# Nanobody variants against a DUF1064 domain-containing protein

The target is a DUF1064 domain-containing protein, with this sequence: MRSKFRNKKVELDGHKFDSQAEAKHYWFTLKPQVEAGEITQLELQPRIRCEINGYKICDYLADFRYIDKNTDGRNGAKGCTVIEDVKGYKTDVYRLKKKLVEALYLGSKIVEISPTQYRLMTLPEK

The starting nanobody, numbered sequentially along its chain, is: QVQLVESGGGLVQVGGSLRLSCVVSGSSFDTSLIGWYRQAPGKRREMVADIFPTGYTRYAGSVKGRFTISRDNAKKTSYLQMNNVKPEDTGVYYCRLPNSRSYWGQGTQVTVSS

Computed backbone of the complex, before any changes:
Amino acid sequence: MRSKFRNKKVELDGHKFDSQAEAKHYWFTLKPQVEAGEITQLELQPRIRCEINGYKICDYLADFRYIDKNTDGRNGAKGCTVIEDVKGYKTDVYRLKKKLVEALYLGSKIVEISPTQYRLMTLPEK
Amino acid sequence: QVQLVESGGGLVQVGGSLRLSCVVSGSSFDTSLIGWYRQAPGKRREMVADIFPTGYTRYAGSVKGRFTISRDNAKKTSYLQMNNVKPEDTGVYYCRLPNSRSYWGQGTQVTVSS
Repeated sequence: MRSKFRNKKVELDGHKFDSQAEAKHYWFTLKPQVEAGEITQLELQPRIRCEINGYKICDYLADFRYIDKNTDGRNGAKGCTVIEDVKGYKTDVYRLKKKLVEALYLGSKIVEISPTQYRLMTLPEK
Repeated sequence: QVQLVESGGGLVQVGGSLRLSCVVSGSSFDTSLIGWYRQAPGKRREMVADIFPTGYTRYAGSVKGRFTISRDNAKKTSYLQMNNVKPEDTGVYYCRLPNSRSYWGQGTQVTVSS
């Protein structure tokens, strides 16, 4: 069974997440990092438009985007835009879009988050 | 009610070792991420280390190889073993339990002296 939380919606802070793993990453990692001032400008489920010479090539649908003020080995370059995806699978289309985003938005880094680190954790009730 | 109590802080010489403890009550400790943060005077509180229920750990680059985070679920306690301490490790150390919000302890002072 490769589906991770696809058919179950989770709502936290007025936002509906597409999976339990995505919601757990927000709740247990990103939200506390915002509170501690380690990251800023957290965006949930941003749509990143890729255009060349005025033509839309694609949209990259990410799980999170933020500014990382602290890059101690996990979140990419210091003071840069970090784009995160909670993924178990990477397709060729995904890999191409990743390269396109990183080329078009210099200084941005796409970070892939494994959902397995959250499997034993539970979200707050209700 | 979630409560976190840090202990084990104090004066330690450069190059020395110190072990901090964080006892957690009022939560499902076994399924919680536990973190250690520190704050030097005039600076923002910064992450030092996290430990997940799976045993996965994360460390600030400044402490990698010197500090070790661990947990004992039977005692509902997280430990931060600080080895080869440096002057920049001086600060108040807090443990954190992220849940619906972050729960913090009151902190324990660590002072590194020459």

All structures and binding effects described here are computed predictions, and none has been measured.

## The CDR loops near target Trp27 and Leu120

What happens when the binder takes p.Thr54Tyr/p.Asn99Trp?

Predicted affinity decreases, so the starting design remains the baseline. There, Thr54 in CDR2 rests against target Leu120, and Asn99 in CDR3 hydrogen-bonds through its backbone to target Trp27. The variant has no reliable pose. Aromatic rings may be too bulky here, but either substitution could be responsible.

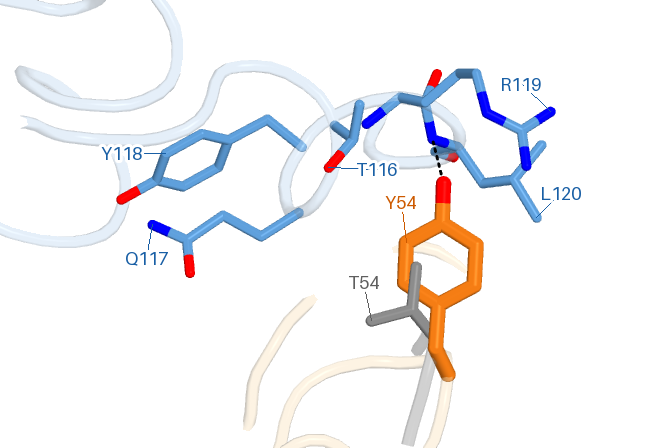
The site of p.Thr54Tyr near target Thr116 to Leu120, with the old side chain gray, the new one orange and target residues blue. These views use one predicted model apiece and draw its polar contacts as dashes; the discussion ignores those that don't recur across predictions.

How does the binder respond to p.Thr31Ala/p.Ser100Ala?

It is less likely to bind, by the model, and the baseline stays. Thr31 in CDR1 only grazes target Leu120, Met121 and Thr122, while Ser100 in CDR3 lies against target Trp27. Both substitutions remove a hydroxyl group, but the variant cannot be placed with confidence, so the cause is unclear.

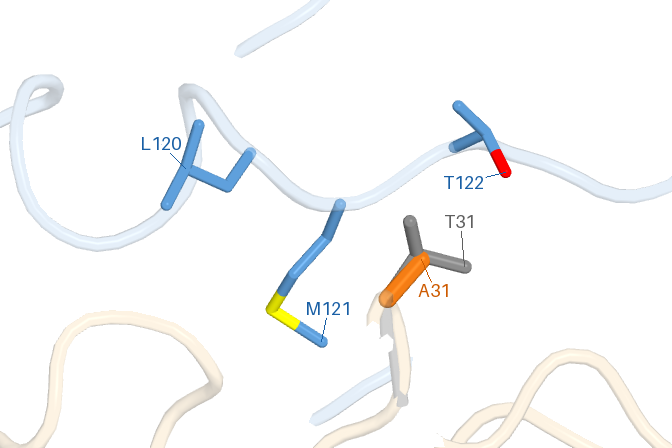
The p.Thr31Ala site by target Leu120, Met121 and Thr122, with the variant laid onto the earlier pose.

What does p.Ser28Ile/p.Ser100Gly do?

The pair is predicted to boost binding greatly and becomes the baseline. Binder position 28, in CDR1, has no lasting target contact with either side chain. Where Ser100 simply leaned on target Trp27, Gly100 forms a backbone-to-backbone hydrogen bond with it. Neighboring Asn99 gains a hydrogen bond to Trp27 and packs against target Phe28. Glycine's small size and flexibility may let the loop settle closer, although a contribution from Ile28 cannot be excluded.

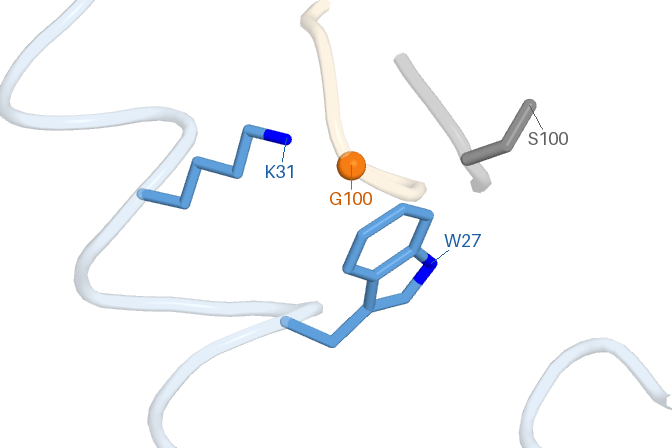
The p.Ser100Gly site beside target Trp27 and Lys31.

What comes of p.Pro98Trp/p.Gly100Phe, both in CDR3?

This variant is predicted to destabilize the complex severely and is set aside. In the baseline, Pro98 sits against target Pro32 and Gly100 bonds to the backbone of target Trp27. With both replaced, no dependable pose emerges. The rings plausibly crowd a loop that runs close to the target helix.

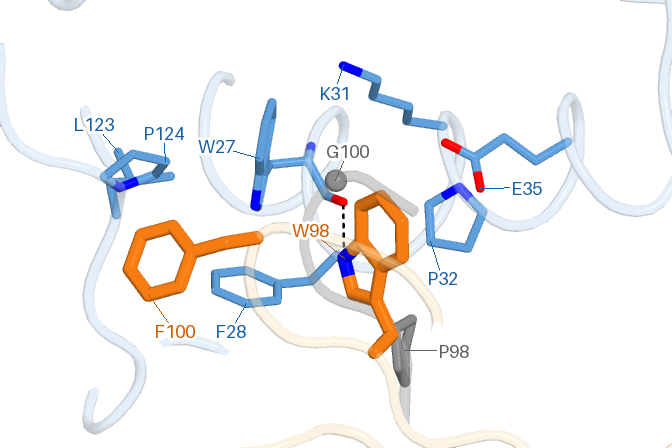
The p.Pro98Trp/p.Gly100Phe sites with target residues including Trp27, Phe28, Lys31, Pro32 and Glu35.

## CDR2 and position 98 of CDR3

How does p.Arg58His in CDR2 fare?

Predicted affinity increases, and His58 is carried forward. Arg58 had no consistent partner, whereas the histidine packs against target Arg74. Binder Asp50 also gains a salt bridge to Arg74, and binder Tyr56 both hydrogen-bonds to and packs against target Thr116. Removing a positive charge may make it easier for the target's arginine to approach.

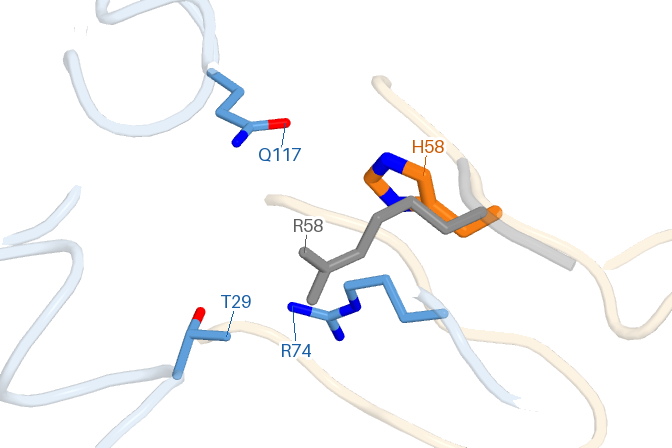
The p.Arg58His site with target Thr29, Arg74 and Gln117.

What is the effect of p.Pro98Tyr on its own?

It is computed to be highly unfavorable, so Pro98 stays. The proline packs against target Phe28 and Pro32. Tyrosine keeps those contacts, reaches target Trp27 and hydrogen-bonds to its backbone. These added contacts do not explain the result, though fitting a large ring here may strain the loop.

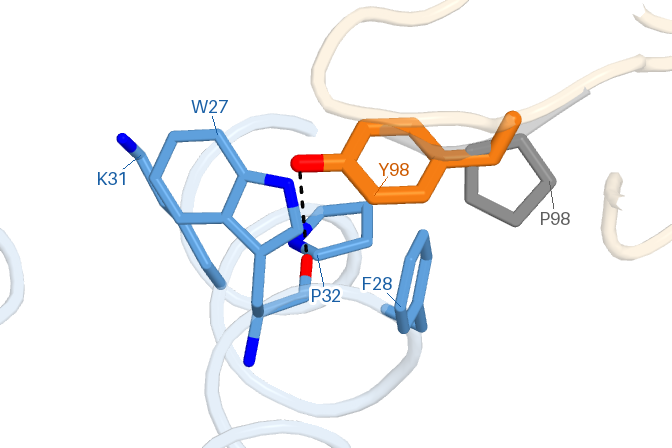
The p.Pro98Tyr site among target Trp27, Phe28, Lys31 and Pro32.

Where does p.Phe52Leu leave the binder?

It is much less likely to bind, by the model, and the baseline keeps Phe52. Both CDR2 side chains touch target Gln117, Tyr118 and Met121. Binder Thr54 picks up a contact with target Arg119, while binder Tyr56 stops packing against target Thr116. With the same partners on both sides of the comparison, the likely difference is fit: a broad, flat ring may cover this patch better than leucine.

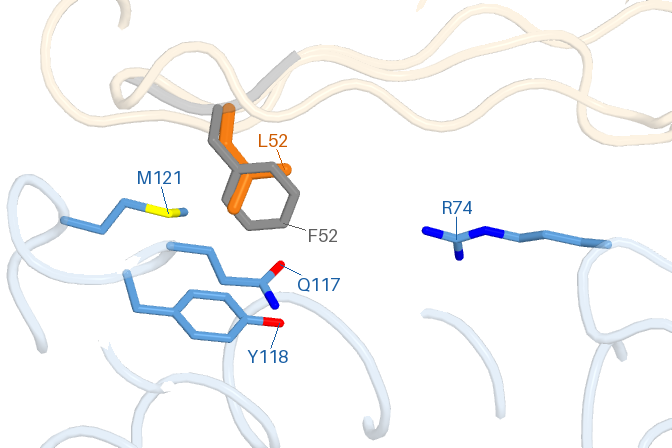
The p.Phe52Leu site with target Arg74, Gln117, Tyr118 and Met121.

What follows from p.His58Tyr?

Predicted affinity is essentially unchanged, and His58 is retained. Tyrosine gives up the histidine's contact with target Arg74 and instead packs against target Gln117, hydrogen-bonding to it as well. The exchange appears roughly even, suggesting that this position can use either partner.

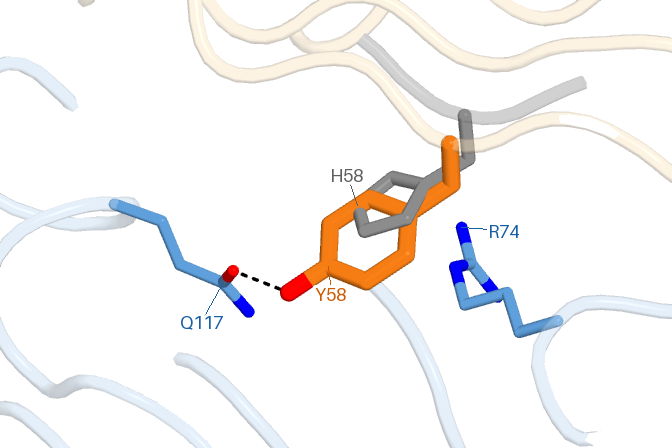
The p.His58Tyr site with target Arg74 and Gln117.

## Loop contacts around target Trp27 to Glu35 and Met121

How does the complex respond to p.Pro53Ala/p.Gly100Ser?

The variant is predicted to diminish binding sharply and is not kept. Pro53 in CDR2 packs against target Leu120 and Met121, and Gly100 supplies the backbone bond to target Trp27. No trustworthy pose is found after the change. Alanine offers less hydrophobic surface and rigidity than proline, and serine undoes part of an earlier gain, so both may contribute.

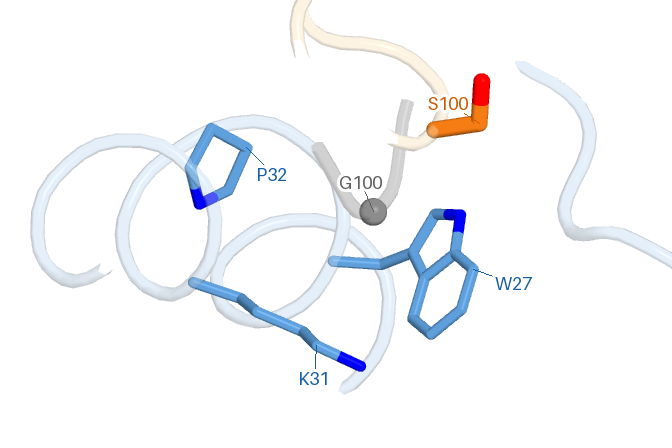
The p.Gly100Ser site near target Trp27, Lys31 and Pro32, with the variant laid onto the earlier pose.

What happens with p.Ser102Gly in CDR3?

Predicted affinity decreases steeply, so Ser102 remains. This serine hydrogen-bonds to target Glu35 through both its backbone and its side chain, and the glycine variant has no convincing pose. Glycine lacks a hydroxyl to offer the carboxylate and may also loosen the loop.

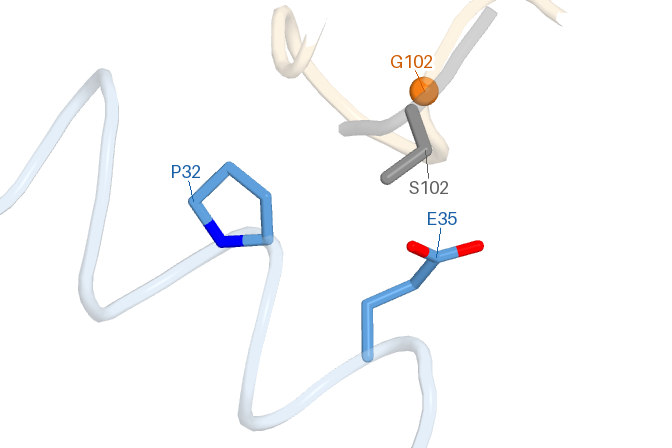
The p.Ser102Gly site near target Pro32 and Glu35, with the variant laid onto the earlier pose.

What does p.Leu33Tyr/p.His58Gln bring?

It is computed to be about neutral, leaving the baseline in place. Leu33 in CDR1 just brushes target Arg74 and Met121. Tyr33 packs against target Phe28 and Met121, and hydrogen-bonds to target Thr29 and the Phe28 backbone. Gln58, however, hardly reaches Arg74, against which His58 packed.

The binder's framework gains hydrogen bonds from Tyr37 to target Arg74 and from the Met47 backbone to target Asp72, plus a salt bridge from Arg44 to Asp72. Its CDR2 loses the Asp50 salt bridge to Arg74, Thr54's packing against target Gln117 and Tyr56's hydrogen bond to target Thr116. Gains and losses seem to cancel.

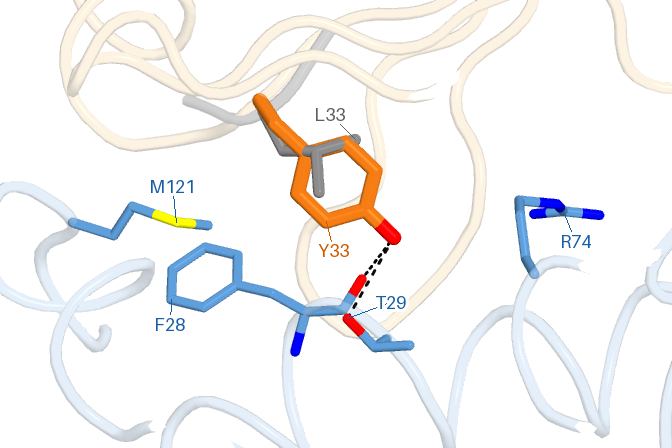
The p.Leu33Tyr site among target Phe28, Thr29, Arg74 and Met121.

How does p.Ser32Asp/p.Pro98Trp turn out?

It is predicted to destabilize the complex strongly and is dropped. Ser32 in CDR1 lightly touches target Met121, while Asp32 finds no regular partner. Compared with proline, Trp98 leaves target Phe28, packs against Lys31, Pro32 and Glu35, and hydrogen-bonds to the Trp27 backbone.

The pose shifts, and binder Thr54, Tyr56 and His58 lose interactions with target Gln117, Thr116 and Arg74, respectively. The large ring may lever CDR2 out of place, though the new negative charge could also matter.

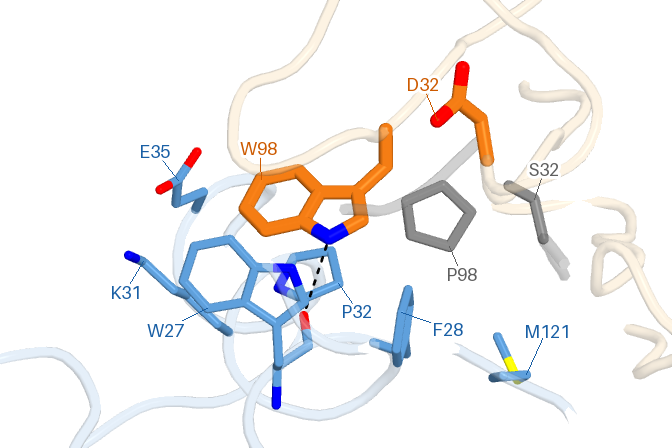
The p.Ser32Asp/p.Pro98Trp sites with target Trp27, Phe28, Lys31, Pro32, Glu35 and Met121.

What does p.Gly100Trp do alone?

This variant is far less likely to bind, by the model, and Gly100 stays. The pose in which glycine bonds to the backbone of target Trp27 gives way to no reliable arrangement. This single substitution supports the inference that the close backbone approach leaves little room for a large side chain.

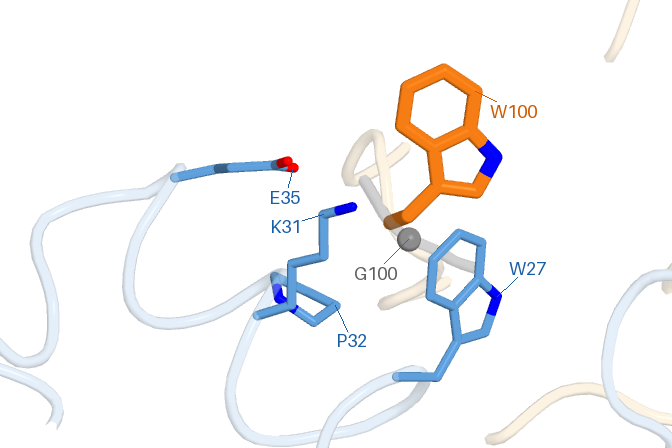
The p.Gly100Trp site by target Trp27, Lys31, Pro32 and Glu35.

## CDR1 and the contacts of CDR2 and CDR3

What is the result of p.Thr31Ser?

Predicted binding holds about level, and the baseline keeps Thr31. Both side chains only skim target Leu120, Met121 and Thr122. Serine preserves the hydroxyl, and the missing methyl group seems to matter little at this edge of the interface.

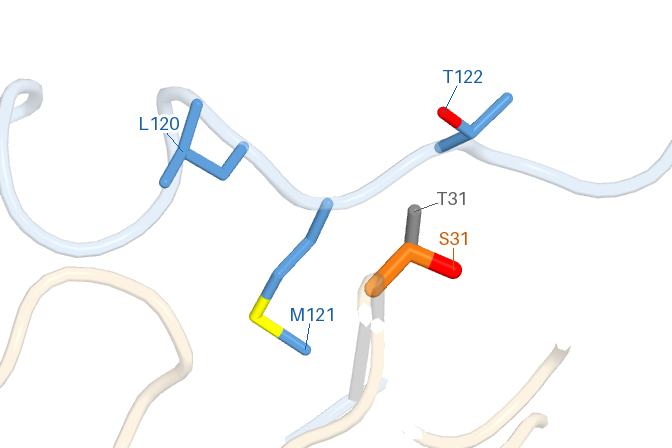
The p.Thr31Ser site beside target Leu120, Met121 and Thr122.

How does the binder fare with p.His58Asp/p.Ser102Lys?

The pair is computed to be very unfavorable and is not adopted. His58 packs against target Arg74 and Ser102 hydrogen-bonds to target Glu35, but the variant yields no credible pose. Each new charge is opposite to that of its nearby target residue, which evidently is not enough. Lysine may be too long to replace serine's bonds, and Asp58 may be repelled by binder Asp50.

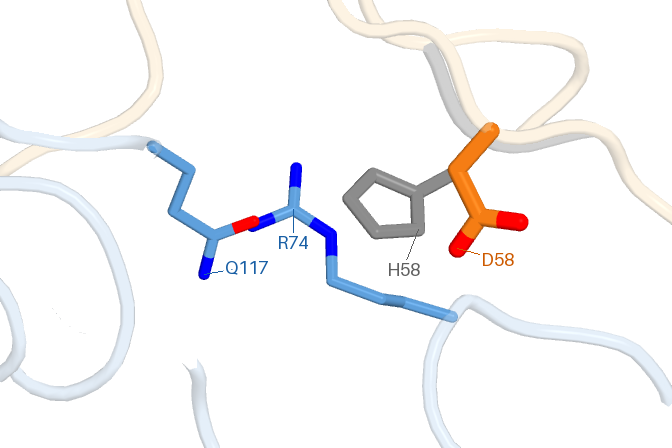
The p.His58Asp site near target Arg74 and Gln117, with the variant laid onto the earlier pose.

What comes of p.Thr31Val/p.Phe52Val?

Predicted affinity decreases greatly, and the baseline stands. Thr31 has only glancing contacts with target Leu120, Met121 and Thr122, whereas Phe52 packs against target Gln117, Tyr118 and Met121. The variant's placement is uncertain. Given the result with Leu52, losing the ring is the likelier cause, but Val31 is not tested alone.

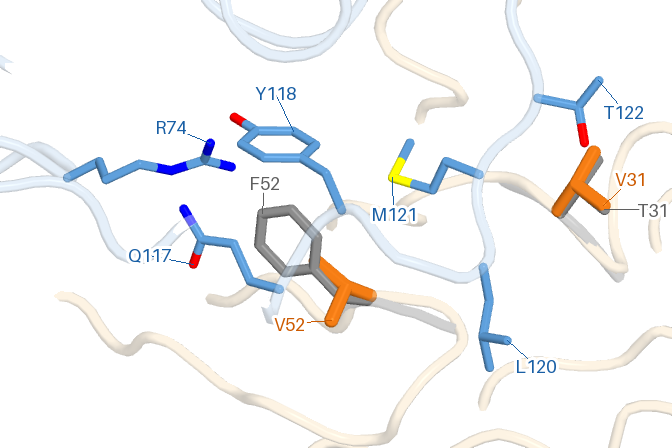
The p.Thr31Val/p.Phe52Val sites with target Arg74, Gln117, Tyr118 and Leu120 to Thr122, with the variant laid onto the earlier pose.

What happens with p.Leu33Ile/p.Pro98Leu?

The variant is predicted to stabilize the complex and becomes the baseline. Where Leu33 made only faint contacts, Ile33 packs against target Phe28 and Met121. Leu98 keeps proline's contact with target Pro32 but leaves Phe28. Binder Arg96 gains a hydrogen bond to the Pro32 backbone, while binder Pro53 loses target Leu120. These moderately sized hydrophobic residues may share the surface better, though neither can be credited separately.

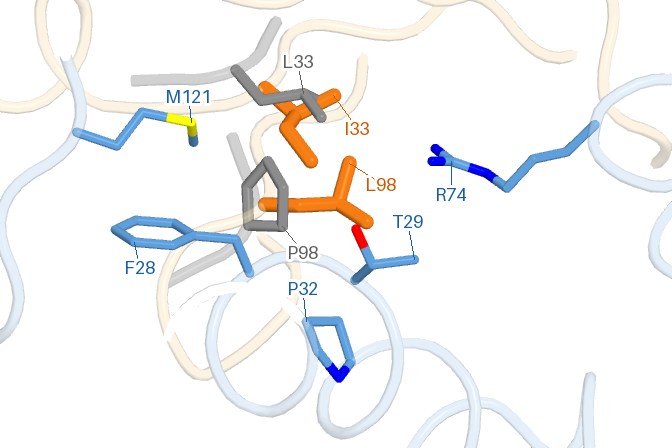
The p.Leu33Ile/p.Pro98Leu sites with target Phe28, Thr29, Pro32, Arg74 and Met121.

## The whole interface

The best design carries p.Ser28Ile/p.Leu33Ile/p.Arg58His/p.Pro98Leu/p.Ser100Gly. It is much more likely to bind than the starting nanobody, by the model, and its predicted interface is moderately confident.

Its sequence is: QVQLVESGGGLVQVGGSLRLSCVVSGSIFDTSIIGWYRQAPGKRREMVADIFPTGYTHYAGSVKGRFTISRDNAKKTSYLQMNNVKPEDTGVYYCRLLNGRSYWGQGTQVTVSS

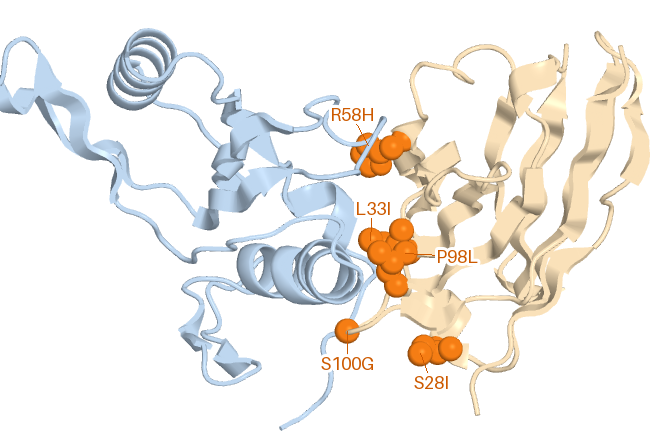
The final complex, with the target pale blue, the binder pale orange and side chains that differ from the start shown as orange spheres.

What does this target want from a binder?

Along the target helix bearing Trp27, the predictions favor a close-fitting CDR3. Gly100 and Asn99 hydrogen-bond to target Trp27, Leu98 covers target Pro32, and Arg96 bonds to the Pro32 backbone and forms a salt bridge with target Glu38. Ser102, which bonds to target Glu35 in an earlier baseline, is best retained.

Around target Met121, they favor hydrophobic packing from Ile33, Pro53 and especially the Phe52 ring, flanked by hydrogen bonds from Thr54 to the target's Gln117 backbone and from Tyr56 to target Thr116. Near target Arg74, Asp50 provides a salt bridge, and histidine or tyrosine at binder position 58 is preferred to arginine.

The predictions argue against large aromatic residues at binder positions 98 and 100, smaller aliphatic ones at 52, and removing the hydroxyl at 102. Extra contacts or complementary charges alone do not ensure better predicted binding.